Biochemist: This site on a DUF2188 domain-containing protein from Alphaproteobacteria is rich in arginine, with histidines, glycine-bearing loops and a few hydrophobic side chains. How does a nanobody grip something so polar?

Structural biologist: It has to repay the cost of displacing water, through hydrogen bonds, charge pairing or close packing. All structures and binding effects here are computed, not measured.

Biochemist: The target sequence is MQLEDSEMAQKGQHVVPSGGKWAVRRSGAERASGVFSTQEEAVSRARELAKTQGTELYIHGRDGRIRERSSYGKDPYPPKG

The starting nanobody, numbered sequentially rather than by an antibody scheme, is QVQLQESGGGLVQAGGSLRLSCAKSGRSSSIFAMGWFRQAPGKEREFVAAINPGINNTNYADSVKGRFTILRDKGMNTAYLQMNSLEPEDTAVYYCAAMRLPRGYLGEYDFWGQGTQVTVSS

Structure prediction before any mutation:
Amino acid sequence: MQLEDSEMAQKGQHVVPSGGKWAVRRSGAERASGVFSTQEEAVSRARELAKTQGTELYIHGRDGRIRERSSYGKDPYPPKG
Amino acid sequence: QVQLQESGGGLVQAGGSLRLSCAKSGRSSSIFAMGWFRQAPGKEREFVAAINPGINNTNYADSVKGRFTILRDKGMNTAYLQMNSLEPEDTAVYYCAAMRLPRGYLGEYDFWGQGTQVTVSS
């Protein structure tokens, strides 16, 4: 199964670079939920979706690194303690 | 552990094309993203391209957009970088990198290849 482990690990809302703009993407979706001129706009939309769906928000840097993660449901990677 | 090995580098004339390959081997881990970076002599390593197939996303540095394409052969654990319309400024050692699913709040490229030299002559 080509994406099985990756799909399970990437569920939630992702803010990613898209050309000179920013996109909100969810695992398994064919199209972005939205494309925005600024990262702030994309983050605002993605956070709304993550809160509504009770999932995770992942904010990517321009090189693909994860710069921030927030959880609005059961956190799959809870802090210790 | 994950091991990455680049291949396909070499000498090419300006305007030419090369395809780099990055073979992943070793114990399997959930890989969140794969990317290509490059470093010219005397310069800092810079981002070139990344692919995250789970969210159907690719991204490119501005300097290579429209000329380079990152691809992945899922059945062979191989990522590719197709480089077209090469310029002398693309001369560098190209490194493949892979990122595991982040634990906690940050995700970083944890695995790096040894690099492959690309030289573009005028």

Each variant is built on the best design so far, the incumbent, and compared with it. Does N59E+L101F+Y109Q leave binding intact?

Structural biologist: No, predicted binding is badly impaired, and no reliable pose emerges. In the starting binder, CDR2's Asn59 hydrogen-bonds to the backbone of target Arg62. In CDR3, Leu101 rests against target Ala9 and Tyr77, and Tyr109 bonds to the target's Asp63 backbone. Any of these mutations could be responsible.

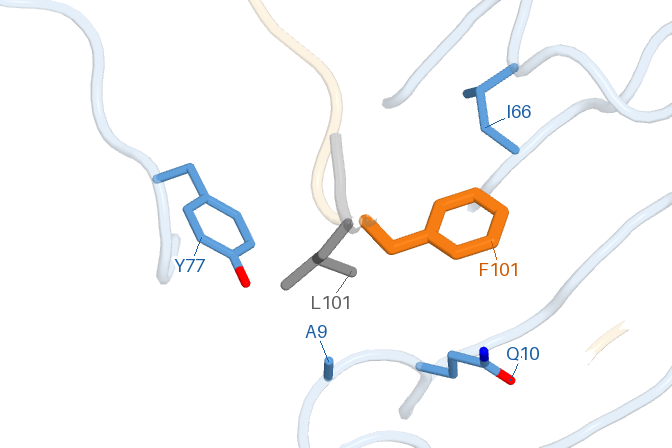
L101F overlaid on the earlier pose near target Ala9, Gln10, Ile66 and Tyr77, with the old side chain gray, the new orange and target residues blue. Here and below, any dashes link polar atoms that lie close in one sampled model; some don't hold up in repeat predictions, and the text doesn't count them.

Biochemist: With I55T+G104E, does the binder become less sticky?

Structural biologist: Yes, far less in the model, which cannot place it convincingly. CDR2's Ile55 lies against target His14 and Ser27, and CDR3's Gly104 makes a backbone hydrogen bond to target Arg69. Threonine offers less hydrophobic surface and glutamate restricts the backbone, but their effects cannot be separated.

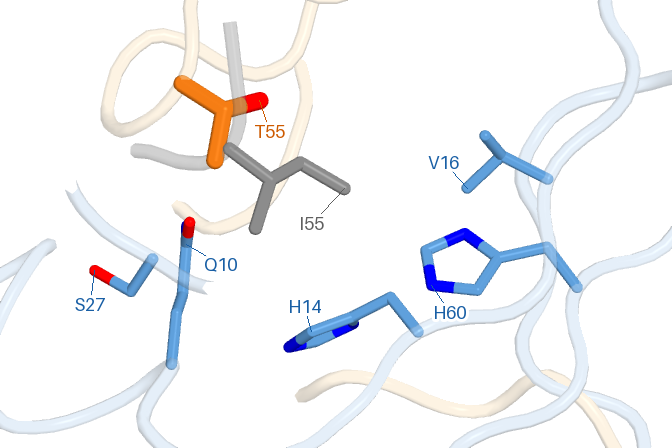
I55T overlaid on the earlier pose near target His14, Val16 and Ser27.

Biochemist: True or false: with N56Y+P102L, the binder no longer binds as well.

Structural biologist: False; it is predicted to bind better and becomes the incumbent. In a shifted pose, CDR2's Tyr56 keeps the backbone bond Asn56 made to target Arg25 and lays its ring along target Gly28, Ala29 and Glu30. CDR3's Leu102 only grazes target Gln10, whereas proline sat against target Ile66. The ring is the likelier contributor, though the mutations come together.

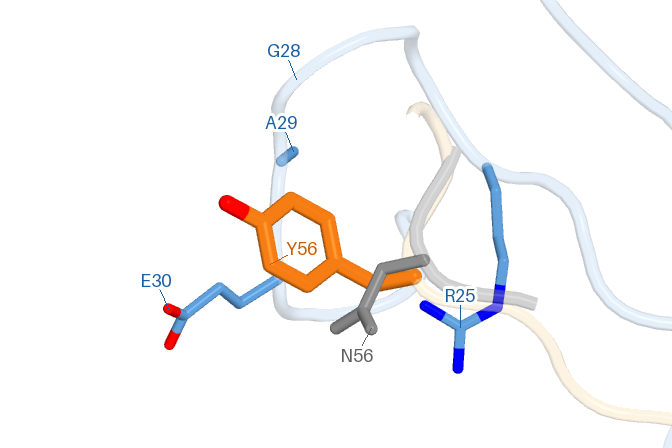
N56Y beside target Arg25, Gly28, Ala29 and Glu30.

Biochemist: Rate S28H+I55T+G107V as positive, negative or null for affinity.

Structural biologist: Strongly negative, the model suggests, with no dependable pose. CDR1's Ser28 has no lasting contact to lose, but Ile55 covers target His14, and CDR3's Gly107 pairs backbone to backbone with target Ile66. Branched valine might disturb that pairing, or I55T might be the problem.

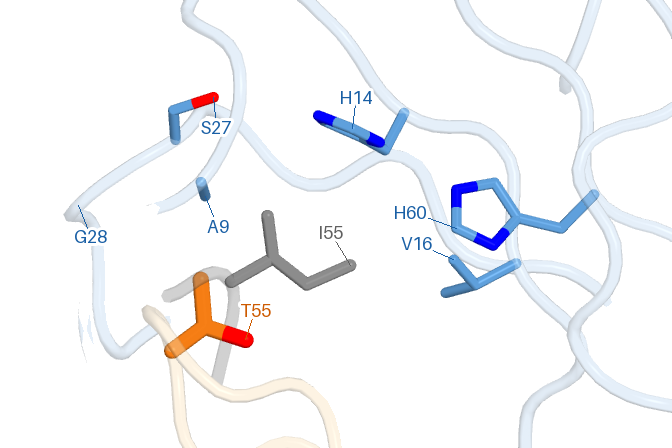
I55T overlaid on the earlier pose near target His14, Ser27 and Gly28.

Biochemist: Does Y109L strengthen the binder's hold?

Structural biologist: No, predicted binding gets much weaker. Tyr109 hydrogen-bonds to the backbone of target Asp63 and leans on target Arg65; leucine keeps neither contact, and the pose moves. Hydrophobic bulk alone apparently cannot replace a ring tipped with a hydroxyl.

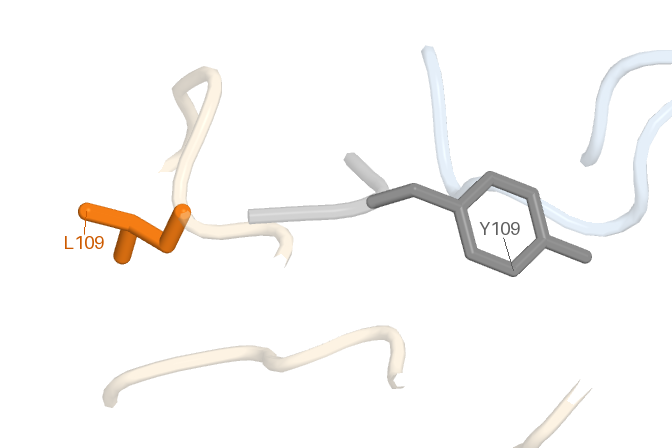
Y109L, with the old binder overlaid on the new pose and no target residue near enough to draw.

Biochemist: What does N52L+N57T+G104D do to binding?

Structural biologist: It strengthens predicted binding, and all three carry forward. In CDR2, Leu52 reaches target Gly64, where asparagine had no stable contact. Thr57 stays against target Val16 and trades packing on target Arg25 for a hydrogen bond to it. Asp104 merely brushes target Arg69, so there is no evident salt bridge to credit. The pose also shifts, leaving each mutation's share uncertain.

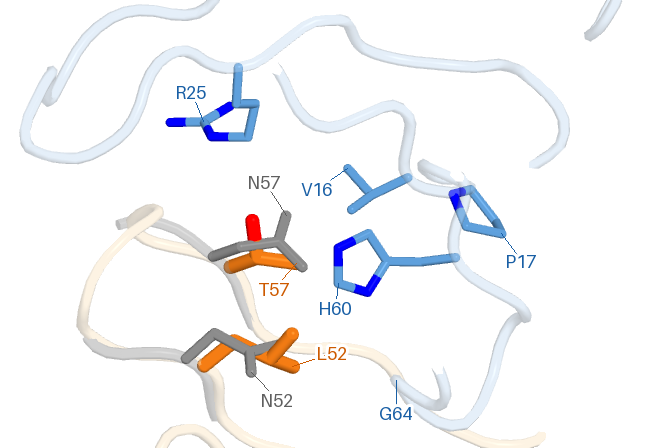
N57T and N52L near target Val16, Arg25, His60 and Gly64.

Biochemist: Does L52S leave binding intact?

Structural biologist: No, it severely impairs modelled binding. Serine loses target Gly64 and only skims target His60, and as the binder moves, its Thr57 loses the bond to target Arg25. Glycine leaves the target's backbone exposed, and leucine probably has the reach to cover it.

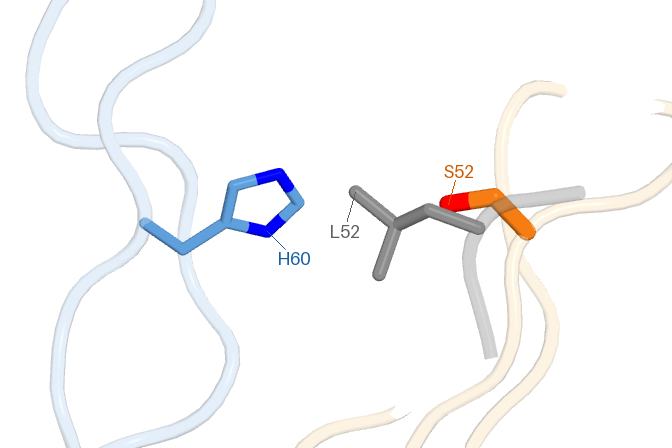
L52S near target His60, with the old binder overlaid on the new pose.

Biochemist: With Y56G, does the binder become less sticky?

Structural biologist: Yes, much less, by prediction. Packing along target Gly28, Ala29 and Glu30 disappears, leaving a faint touch on target Arg25 and a shifted pose. This lone mutation supports a real role for the tyrosine ring, although glycine's flexibility may add to the cost.

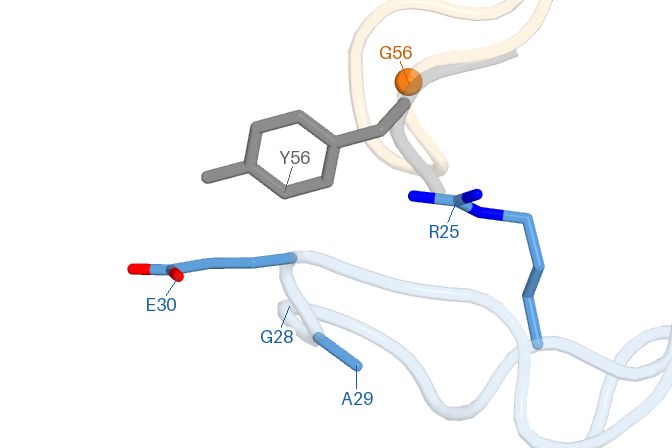
Y56G beside target Arg25, Gly28, Ala29 and Glu30.

Biochemist: True or false: with L106G, the binder no longer binds as well.

Structural biologist: False; computed binding improves, making this the incumbent. CDR3's Leu106 only grazes target Ile66, Arg67 and Arg69, and glycine just brushes Ile66. The binder resettles, with its Leu102 against target Tyr58 and its framework Phe37 against target Arg65. Perhaps removing a poorly engaged side chain lets the loop seat better.

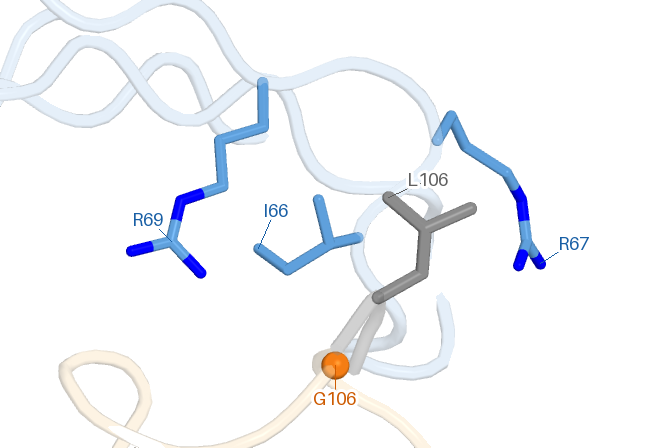
L106G near target Ile66, Arg67 and Arg69.

Biochemist: How would you rate S30Y+I55T+Y109S for affinity?

Structural biologist: Very negative in the prediction, with no trustworthy pose. CDR1's Ser30 hardly reaches target Asp5, but the other mutations alter Ile55 on target His14 and Tyr109 on target Asp63 and Arg65. Replacing Tyr109 is already costly alone, so this does not establish what I55T does.

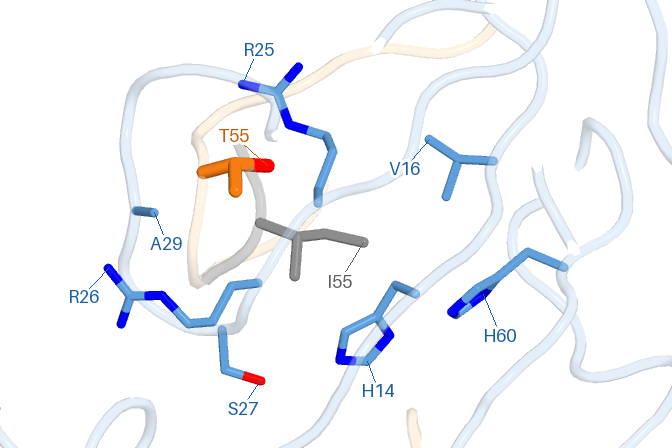
I55T overlaid on the earlier pose near target His14, Val16, Arg25 and Ser27.

Biochemist: Does L52N+P53F+Y56N strengthen the hold?

Structural biologist: No, modelled binding drops sharply. Asn52 gives up target Gly64, and Asn56 swaps the ring's broad packing for a hydrogen bond to the backbone of target Ala29. Neither proline nor phenylalanine at CDR2 position 53 makes lasting contact. The new bond seems poor compensation for the lost packing.

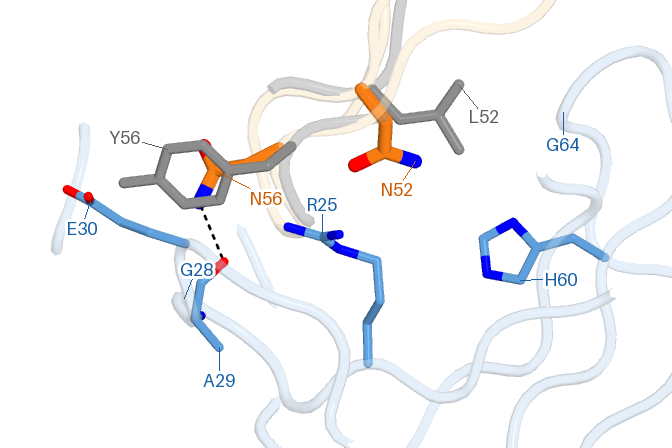
Y56N and L52N near target Gly28, Ala29, Glu30, His60 and Gly64.

Biochemist: What does F32T+Y109F do?

Structural biologist: It greatly weakens predicted binding. CDR1's Phe32 nestles against target Gln10, His14 and His60; threonine instead bonds to the backbone of target Met8 in a shifted pose. Phe109 still lies on target Arg65 but, lacking the hydroxyl, loses the bond to target Asp63. Either loss could matter.

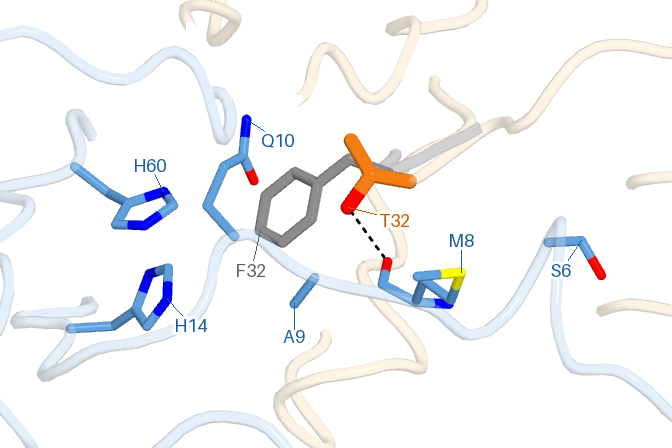
F32T near target Met8, Gln10, His14 and His60.

Biochemist: Does F32H leave binding intact?

Structural biologist: No, it impairs computed binding, though less drastically. Histidine keeps target His60 but loses target Gln10 and His14, and the pose changes. A smaller, more polar ring seems to fill this spot less well.

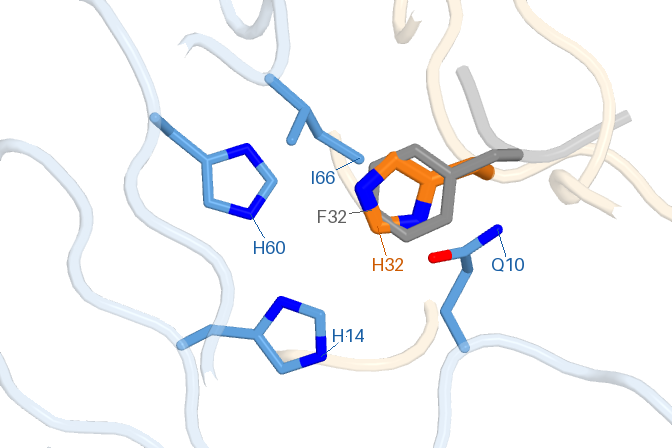
F32H near target Gln10, His14, His60 and Ile66.

Biochemist: With N59V+M99Y+L101Y, is the binder less sticky?

Structural biologist: Yes, the predicted loss is large. Val59 touches target Pro17 but loses asparagine's hydrogen bond to it. In CDR3, Tyr99 keeps methionine's contact with target Arg65 and adds a bond to the target's Gly64 backbone. Tyr101 leaves target Ser6 and Gln10 for Met8, His60 and Ile66. Meanwhile the binder's Phe32 comes off both target histidines, so the new contacts may displace better ones.

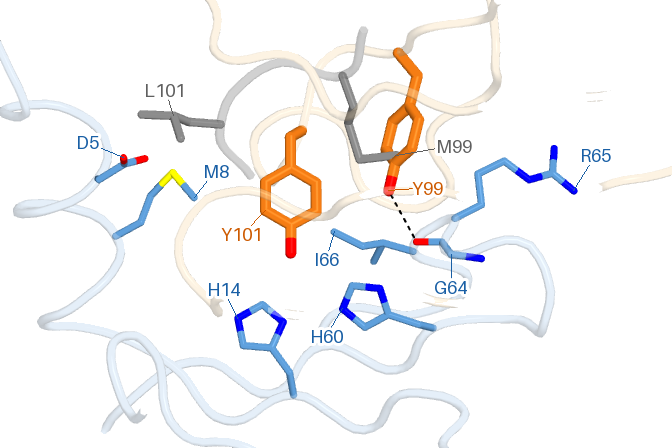
L101Y and M99Y near target Met8, His60, Gly64, Arg65 and Ile66.

Biochemist: True or false: with F32Y+I55R, the binder no longer binds as well.

Structural biologist: True; it is expected to bind far less well. Both original side chains meet target His14, and neither replacement holds any contact in the altered pose. A hydroxyl may be hard to bury there, and arginine brings positive charge to an arginine-rich face. Neither explanation is tested separately.

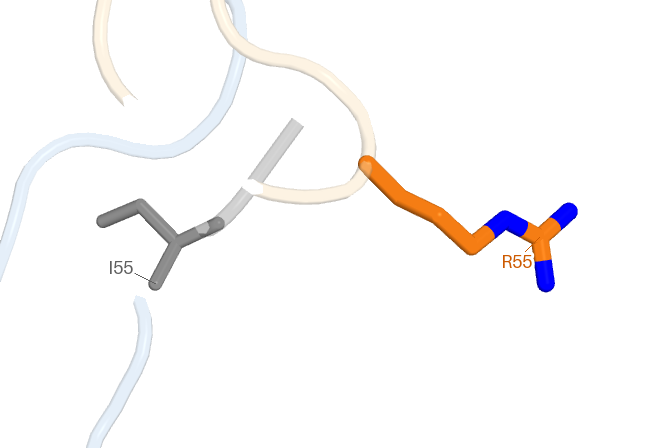
I55R, with the old binder overlaid on the new pose and no target residue near enough to draw.

Biochemist: Is L101P+G107E positive, negative or null?

Structural biologist: Strongly negative for predicted affinity. Glu107 keeps the backbone pairing with target Ile66 and adds a salt bridge to target Arg69. But Pro101 loses leucine's contacts with target Ser6 and Gln10, and the binder's Tyr105 loses its backbone bond to that same arginine. Replacing a glycine and adding a proline may strain CDR3 more than the charge pair repays.

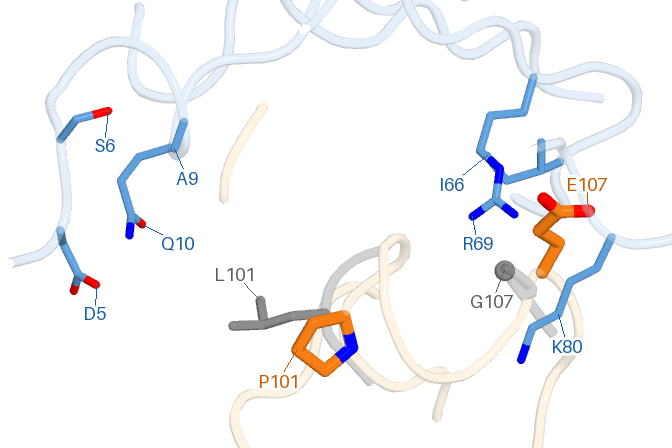
G107E and L101P near target Ser6, Gln10, Ile66 and Arg69.

Biochemist: Does T57W+L101H strengthen the hold?

Structural biologist: Yes, predicted binding strengthens, and this becomes the incumbent. Thr57 by now rests only on target Val16. Tryptophan spans target Val16, Pro17, Arg25 and Gly64 and hydrogen-bonds to the Pro17 backbone, a partner the binder's Asn59 gives up. His101 loses leucine's contacts and makes no stable ones. The indole, a broad surface with its own hydrogen-bond donor, is the plausible source, though it is not isolated.

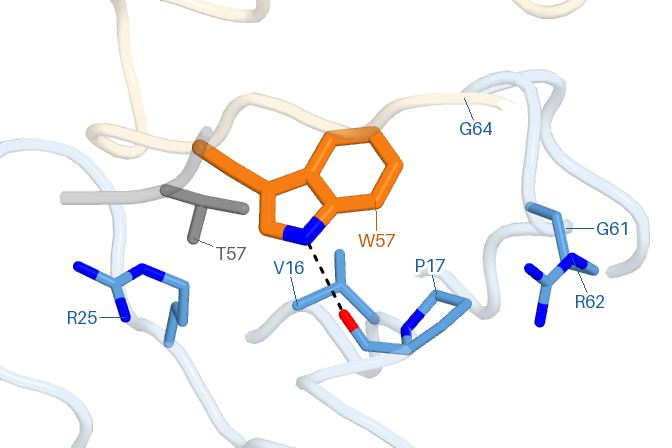
T57W among target Val16, Pro17, Arg25 and Gly64.

Biochemist: What does Y56G+W57S do to binding?

Structural biologist: It weakens it greatly in the model. Gly56 abandons the target's loop from Gly28 to Glu30, Ser57 retains only target Val16, and the binder's Leu52 loses target Gly64. Y56G is damaging alone, so serine's share is unclear.

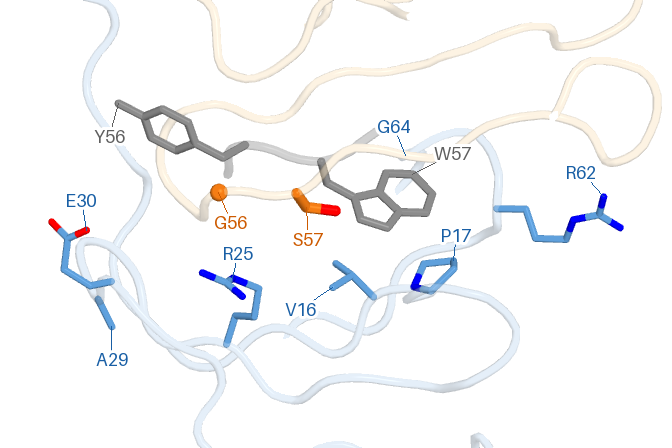
W57S and Y56G near target Val16, Pro17, Arg25, Ala29 and Glu30.

Biochemist: Does Y56D+W57F leave binding intact?

Structural biologist: No, predicted binding suffers, though less than with glycine and serine. Asp56 forms a salt bridge with target Arg25 but gives up the loop packing. Phe57 covers target Val16 and Pro17, yet misses Arg25 and Gly64 and cannot donate the indole's hydrogen bond. A charge pair and a smaller ring apparently recover only part of what is lost.

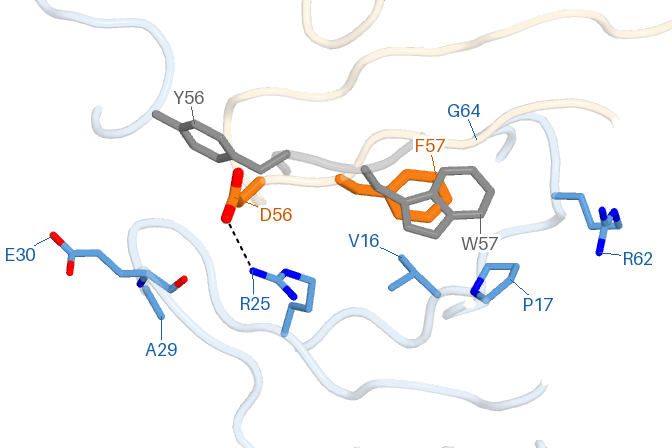
W57F and Y56D near target Val16, Pro17, Arg25, Ala29 and Glu30.

Biochemist: Which design comes out best overall?

Structural biologist: The one carrying N52L+N56Y+N57W+L101H+P102L+G104D+L106G relative to the start. It is predicted to bind far better than the starting nanobody, with a confidently modelled interface.

Its sequence is QVQLQESGGGLVQAGGSLRLSCAKSGRSSSIFAMGWFRQAPGKEREFVAAILPGIYWTNYADSVKGRFTILRDKGMNTAYLQMNSLEPEDTAVYYCAAMRHLRDYGGEYDFWGQGTQVTVSS

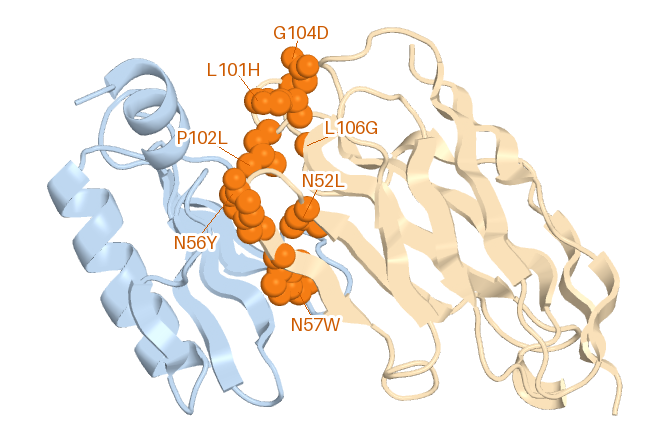
The final complex, with the target pale blue, the binder pale orange and side chains that differ from the start as orange spheres.

Biochemist: So what does this target want from a binder?

Structural biologist: The predictions favor broad packing backed by hydrogen bonds to the target's backbone. In CDR2, that means leucine at 52 over target Gly64, tyrosine at 56 along target Gly28 to Glu30, and probably tryptophan at 57 across target Val16, Pro17 and Arg25. They favor the binder's Phe32 against target His14 and His60, and probably Ile55 beside it, though that position is never changed alone.

In CDR3, they favor Tyr109 on target Asp63 and Arg65, glycine at 106 and probably glycine at 107, paired with the target's Ile66 backbone. The binder's Glu108 and Asp62 form salt bridges with target Arg65 and Arg62, respectively, but neither is varied.

The predictions disfavor shrinking the side chains that pack well or making them more polar. They also caution against assuming that an arginine-rich target simply wants more acid: variants that gain a salt bridge at 56 or 107 while losing packing fare worse.